Substitutions in an antibody Fv designed against a cyclophilin-like protein

The target was the cyclophilin-like domain-containing protein of Basilea psittacipulmonis.

Target sequence: MDIIITLDQQSFPAKLADNPTSRDLYNHLPLTLPLDDFAHEKIASLDKRLSIEQAPSHYQGKANDITYYAPWGNLAIFYGGGPNAKGLIFLGRFQEDVRDVLPHARTIRIEKVTEK

Starting Fv, numbered sequentially along each chain: VH: QVQLKESGPGLVAPSQSLSITCTVSGFSLTDYRINWVRQPPEKGLEWLGMILDDGRENYNSALKSRLSITKDNSKSQVFLKMNSLQTDDTARYYCAMTDDDEVIAYWGQGTLVTVSA VL: NIMMTQSPSSLAVSAGEKVTMSCKSSQSLRDYSDDEYGLAWYQQKPGQSPKLLIYWGSTRASGVPDRFTGSGSGTDFTLTINSVQTEDLAVYYCHQGNFQSTFGGGTKLEIK

A model of the two together, with the target as the first chain:
Amino acid sequence: MDIIITLDQQSFPAKLADNPTSRDLYNHLPLTLPLDDFAHEKIASLDKRLSIEQAPSHYQGKANDITYYAPWGNLAIFYGGGPNAKGLIFLGRFQEDVRDVLPHARTIRIEKVTEK
Amino acid sequence: QVQLKESGPGLVAPSQSLSITCTVSGFSLTDYRINWVRQPPEKGLEWLGMILDDGRENYNSALKSRLSITKDNSKSQVFLKMNSLQTDDTARYYCAMTDDDEVIAYWGQGTLVTVSA
Amino acid sequence: NIMMTQSPSSLAVSAGEKVTMSCKSSQSLRDYSDDEYGLAWYQQKPGQSPKLLIYWGSTRASGVPDRFTGSGSGTDFTLTINSVQTEDLAVYYCHQGNFQSTFGGGTKLEIK
């Protein structure tokens, strides 16, 4: 599933994987959320939790990953590596390297690609 | 049997640092998260921060610049450090475990810290 | 951050009476399921540590008497004690445990 992610004023193409959690996020788009810092990631709290149906129990976040952290109900977008975290679910990945932009971003907007 | 016990200095002078140790038993720090919560006399509960099972730390944003939480998994100990104490930091300090239901379910007895000249 | 507002700040009732107290969050605490919310209730008796009463909005913790009932959804939550006992003298706190954990200000329950 193709999406556009805007970090502050700068837009990047990204792709969501086809799994129940990613589909659930996609069906709630568009979203605009504030970003907070945590470890090597930016996090954005969701007002509703996403489905964890069929999700693996662990995932190790990597730079440019878009993930969901079920215990806190937030998106976690990585600009560095993380541990193999229980309750972390892979959603998708940026199609470009955002490591120079993401650490300074204060807002994330996520929207579907509008094409025919 | 899950138990948590705080040990702290009791009395601390203003501008000094606070160090409190939480010793746990009945579970592994590699499996569960530990919170720090304080309660000033006659006042409510204030969450200070946590250390995750994987060692990552999260702090109350209002206090983050003064706080450090660390742990030693092999000793079953979690450590709270708070810098630049003032009299309004006088409180009972608790450590508490987040269980498998993602809720703070087990609390220590707390240790009273008084900040006074 | 999510602010948790409790009301009333205090109340006094006679033993055997029904008590309700309110907790409101500044943002929705609804989980993916309508029946589960990231909200807990704690009882703190004088001189004691807090004790978990209710979690996920309405699930009673082990050993908690059935006179304690949690209800509500979204941003509005209620703790009910259907027949107050003298040992229920305490302050009651609601709590949410997302990224920034937050307690309510408490409701002090006194027995006349």

All structures and outcomes described here were computed predictions, not measurements.

With heavy-chain E57→K, the binder was expected to bind about as tightly as the starting design. This CDR-H2 residue only grazed target F38, whether as glutamate or lysine, which probably explained why reversing its charge mattered little. New contacts of heavy-chain N58 with target W72 and light-chain Y32 with target I52 brought no clear benefit, and the starting design remained the parent sequence.

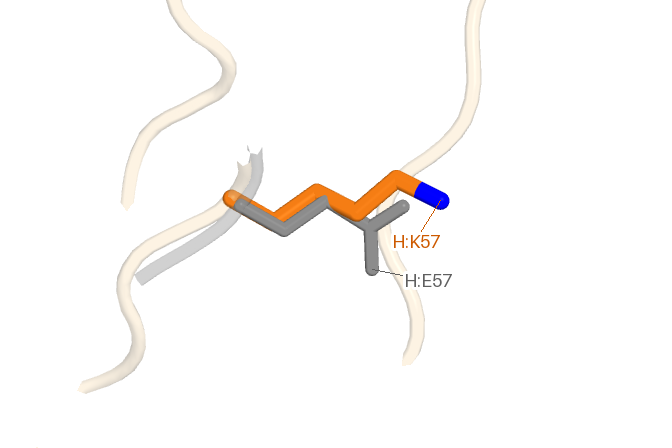
Heavy-chain E57→K, with the old side chain in gray and the new in orange; target residues, blue in close-ups, are here too distant to be drawn. Each close-up shows one of several predicted models, with close polar atoms joined by dashes; a bond that most other predictions lack is treated as absent in the text.

Heavy-chain L52→P, compared with the parent sequence, was predicted to reduce affinity greatly. The CDR-H2 leucine had rested against target W72. The mutant could not be placed reliably, so its contacts were unknown, but proline may have both lost that hydrophobic contact and strained the loop backbone.

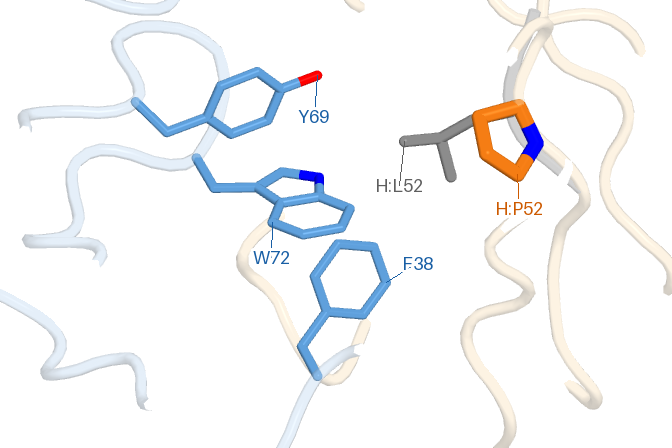
Heavy-chain L52→P, overlaid on the parent pose, with target F38, Y69 and W72.

The light-chain D31→L mutant was built from the parent sequence and was modelled as the weaker binder. In CDR-L1, D31 had lain against target R49 and formed a salt bridge with it. No dependable pose emerged for the mutant; leucine presumably gave up the charge pair while keeping a bulky side chain in its place.

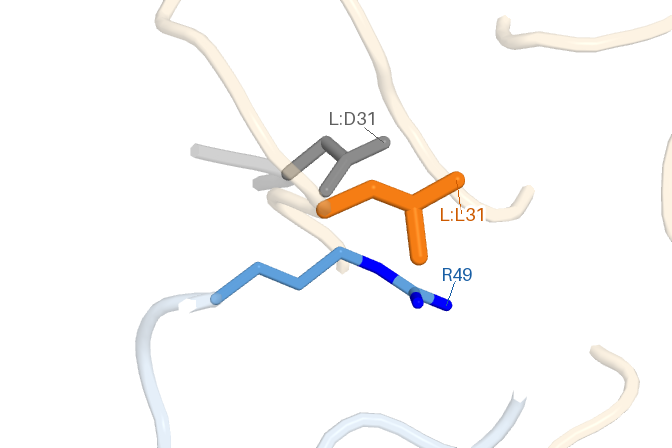
Light-chain D31→L, overlaid on the parent pose, with target R49.

With heavy-chain N58→D, the binder was expected to bind far less tightly. N58, in CDR-H2, had contacted target F38, and the mutant's placement was uncertain. Because aspartate has nearly the shape of asparagine, the likely cause was its charge, which is costly to shield from water beside an aromatic ring.

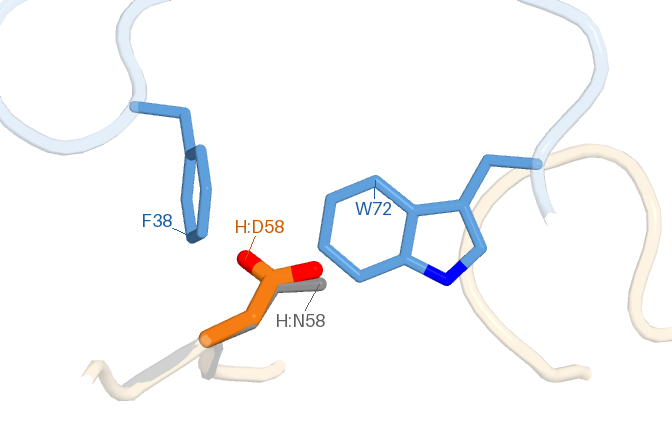
Heavy-chain N58→D, overlaid on the parent pose, with target F38 and W72.

Heavy-chain R33→F was predicted to enhance affinity relative to the parent sequence. The CDR-H1 arginine had hydrogen-bonded to target Y69, whereas phenylalanine lay against target P71. Heavy-chain N58 also gained contact with target W72, and heavy-chain E102 formed a salt bridge with target R49. Aromatic rings pair well with proline, and this largely nonpolar patch appeared to prefer a ring to a charge. The substitution was carried forward.

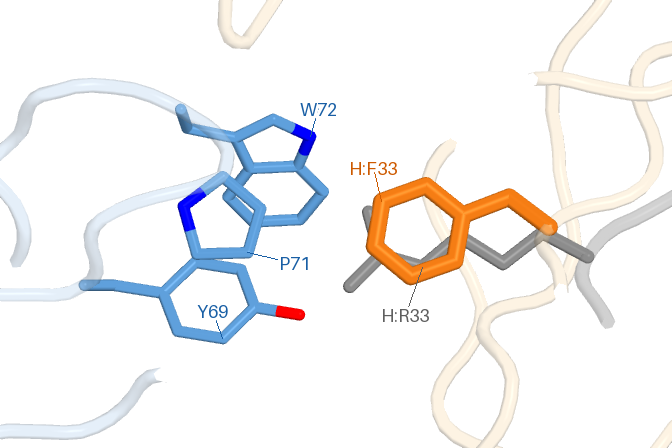
Heavy-chain R33→F with target Y69, P71 and W72.

The light-chain D31→G mutant, built from this new parent sequence, was computed to be the stronger binder. Packing of the aspartate against target R49 gave way to a hydrogen bond between the two residues' backbones. Light-chain R30 came into contact with target K48, while heavy-chain N58 parted from target W72. Removing the side chain probably let CDR-L1 approach the target's main chain. G31 joined F33 in the parent sequence.

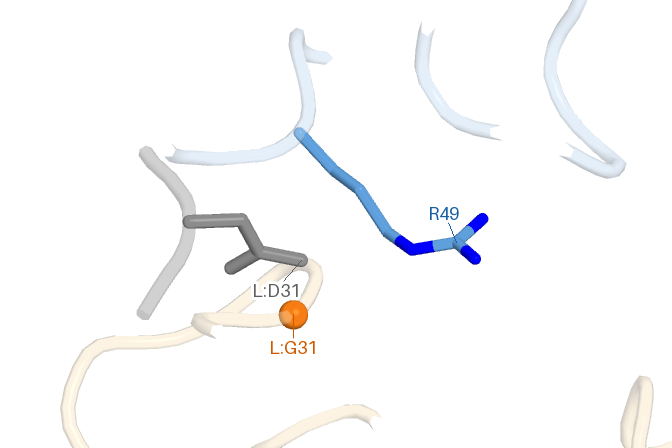
Light-chain D31→G with target R49, the previous binder overlaid on the new pose.

With light-chain L29→K, binding was expected to be much weaker. The leucine had only brushed target D47, and lysine made no stable target contact, yet the pose shifted. Heavy-chain F33 moved from target P71 to W72, heavy-chain L52 and D54 gained contacts with target F38 and A85 respectively, and light-chain R30 left target K48. L29 may therefore have served mainly to hold CDR-L1 in shape, and it was retained.

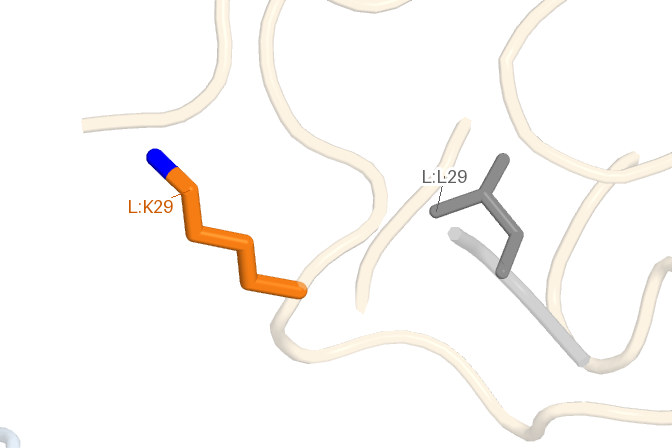
Light-chain L29→K, the previous binder overlaid on the new pose, with no target residue near enough to be drawn.

Light-chain R30→L, compared with the parent sequence, was predicted to raise affinity. The arginine had pressed against target K48, putting two positive charges close together. Leucine instead nestled against target D47, K48, R49 and G73. It plausibly relieved the repulsion while matching the aliphatic stems of the target's lysine and arginine. L30 was added to the parent sequence.

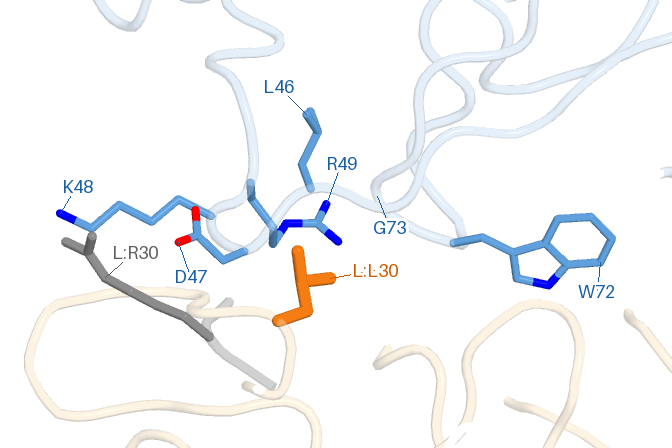
Light-chain R30→L with target L46 to R49, W72 and G73, the previous binder overlaid on the new pose.

The light-chain L30→W mutant was modelled as a far weaker binder than the updated parent sequence. Tryptophan touched target K48 and made a main-chain hydrogen bond with target D47, but lacked leucine's broader packing. Light-chain G31, which in the parent sequence now bonded to the backbones of both target D47 and R49, lost its bond to D47. The indole was probably too large for the site.

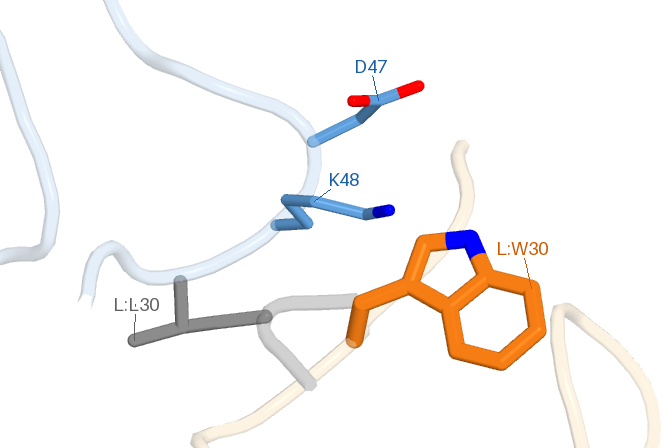
Light-chain L30→W with target D47 and K48, the previous binder overlaid on the new pose.

With heavy-chain F33→K, the binder was expected to bind much less tightly. In the parent sequence, F33 lay against target Y69 and P71. Lysine hydrogen-bonded to Y69 and contacted Y69 and W72, but not P71. Heavy-chain L52 exchanged target Y69 for F38, and heavy-chain D54 reached target A85. Both basic residues tried at position 33 thus bonded to Y69 yet fared worse than phenylalanine, suggesting that nonpolar contact with P71 was worth more.

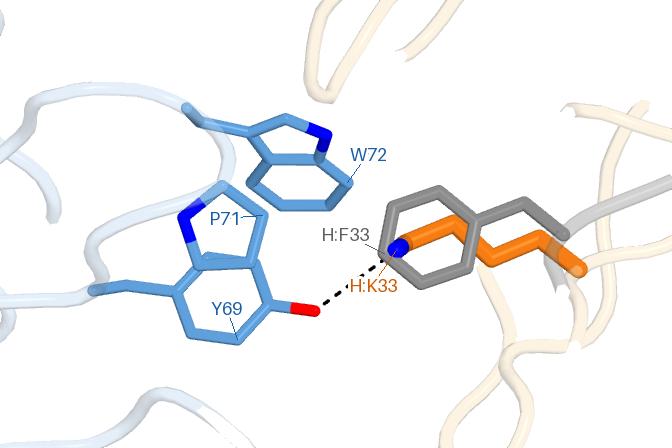
Heavy-chain F33→K with target Y69, P71 and W72.

Light-chain G97→L was predicted to lower affinity sharply from that of the parent sequence. This CDR-L3 glycine had made marginal contact with target W72, and leucine made no lasting contact with the target. The contacts did not explain so large a loss, though a side chain here may have crowded the loop.

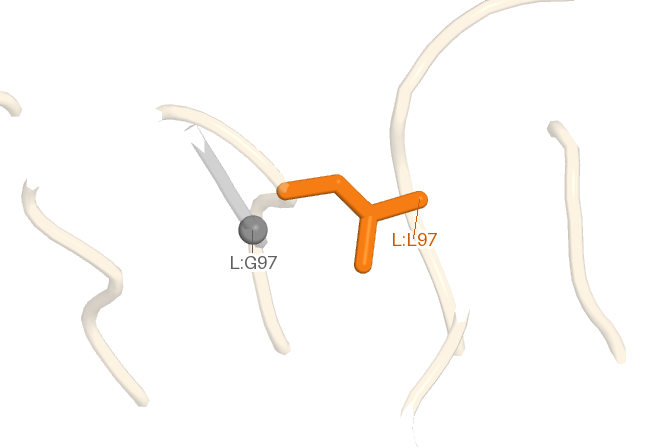
Light-chain G97→L, with no target residue near enough to be drawn.

The light-chain D34→G mutant, built from the same parent sequence, was computed to be much the weaker binder. Neither residue touched the target consistently, so the interface offered no direct explanation. Glycine may have loosened CDR-L1, raising the cost of adopting the bound conformation.

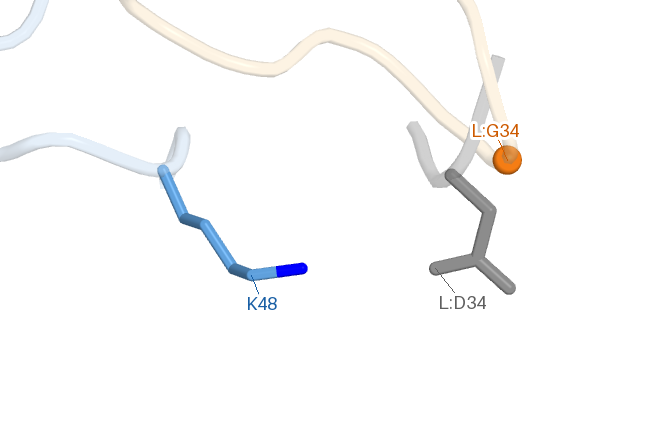
Light-chain D34→G with target K48.

With heavy-chain E102→G, far weaker binding was expected. The CDR-H3 glutamate had leaned on target P71, whereas glycine had no persistent target contact. Lost packing and a more flexible loop could both have contributed.

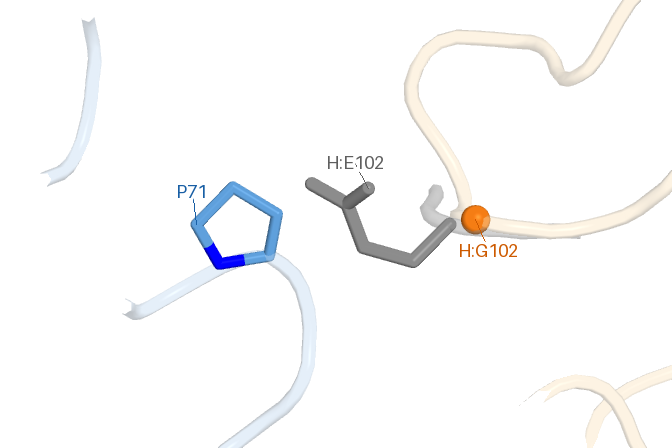
Heavy-chain E102→G with target P71.

Light-chain G31→A, compared with the parent sequence, was predicted to reduce affinity greatly. Glycine's backbone hydrogen bonds with target D47 and R49 were replaced by glancing contacts with K48 and R49. Light-chain L30 also lost target R49 and G73, although light-chain W56 gained R49. Even a methyl group seemed enough to disturb the fit of the loop.

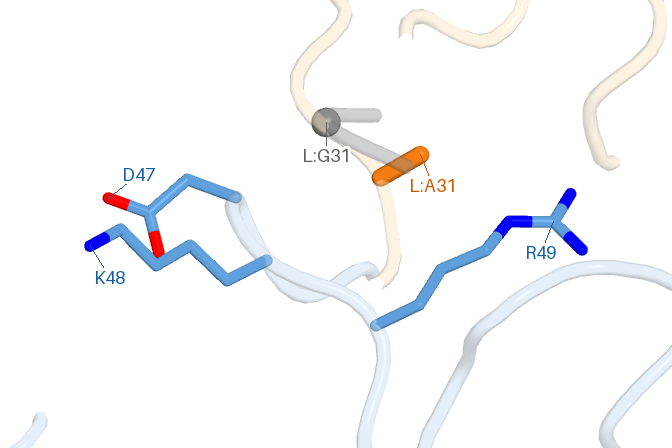
Light-chain G31→A with target D47, K48 and R49.

The light-chain G31→Q mutant was modelled as a far weaker binder than the parent sequence. Glutamine kept the backbone hydrogen bonds with target D47 and R49, so those bonds alone could not account for glycine's advantage. Taken with the results for aspartate, leucine and alanine, this suggested a close approach or backbone conformation that side chains could accommodate only with strain.

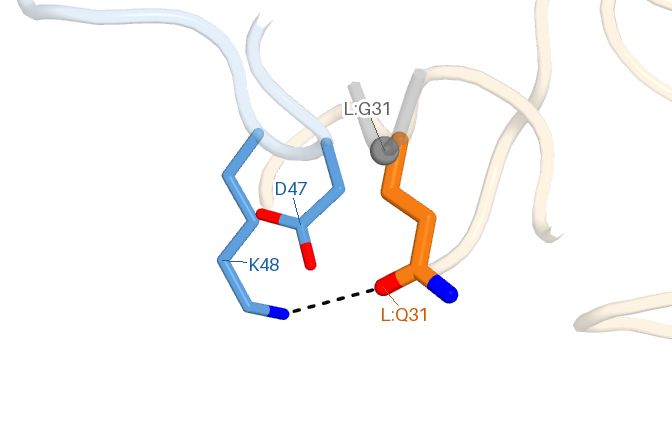
Light-chain G31→Q with target D47 and K48.

With heavy-chain L52→V, the binder was expected to bind far less tightly. Leucine had spanned target Y69 and W72, while valine reached only W72. As with proline at this position, hydrophobicity alone was apparently not enough without leucine's length and shape.

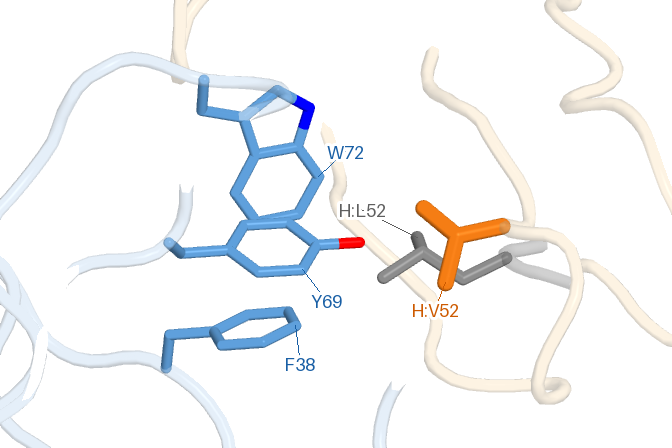
Heavy-chain L52→V with target F38, Y69 and W72.

Light-chain F99→Y was predicted to cause a large drop in affinity from the parent sequence. This CDR-L3 ring kept its contacts with target D36, I43 and W72, and tyrosine added a hydrogen bond to D36. However, light-chain G31 lost its backbone bonds with target D47 and R49. Making room for the hydroxyl may have nudged CDR-L1 out of alignment.

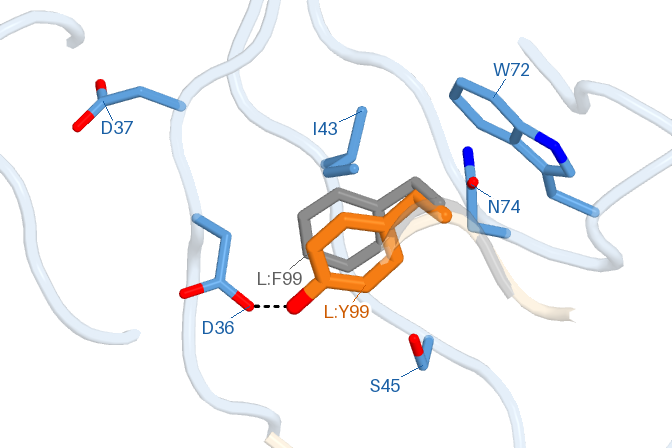
Light-chain F99→Y with target D36, D37, I43, S45, W72 and N74.

The best design overall carried heavy-chain R33→F, light-chain D31→G and light-chain R30→L. It was predicted to bind far more strongly than the starting design, and its interface was modelled with confidence.

Final Fv: VH: QVQLKESGPGLVAPSQSLSITCTVSGFSLTDYFINWVRQPPEKGLEWLGMILDDGRENYNSALKSRLSITKDNSKSQVFLKMNSLQTDDTARYYCAMTDDDEVIAYWGQGTLVTVSA VL: NIMMTQSPSSLAVSAGEKVTMSCKSSQSLLGYSDDEYGLAWYQQKPGQSPKLLIYWGSTRASGVPDRFTGSGSGTDFTLTINSVQTEDLAVYYCHQGNFQSTFGGGTKLEIK

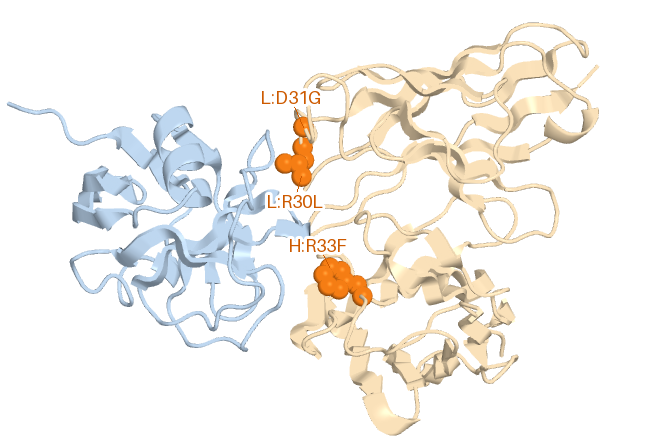
The final complex, with the target in pale blue, the binder in pale orange and side chains that differ from the start as orange spheres.

The predictions favored closely fitted nonpolar side chains over the target patch formed by Y69, P71 and W72. These were phenylalanine at heavy-chain 33, leucine at heavy-chain 52 and phenylalanine at light-chain 99, which also covered target D36 and I43. Alongside them, glutamate was preferred to glycine at heavy-chain 102, against target P71, and neutral asparagine to aspartate at heavy-chain 58, against target F38. Other contacts were never tested by substitution: heavy-chain M50 with target W72, heavy-chain D54 with target P83, light-chain Y32 with target R49, and heavy-chain R56, which touched target F38 and P83 and formed a salt bridge with target E41.

At the target's D47 to R49 loop, the predictions favored packing and backbone pairing over charged side chains, with leucine at light-chain 30 and glycine at light-chain 31. They also favored keeping light-chain L29, D34 and G97, which had little or no target contact but may have supported the loops. They disfavored a positive charge at heavy-chain 33 or beside target K48, proline or valine at heavy-chain 52, tryptophan at light-chain 30, every side chain tried at light-chain 31, and a hydroxyl on the ring at light-chain 99, even though it added a hydrogen bond.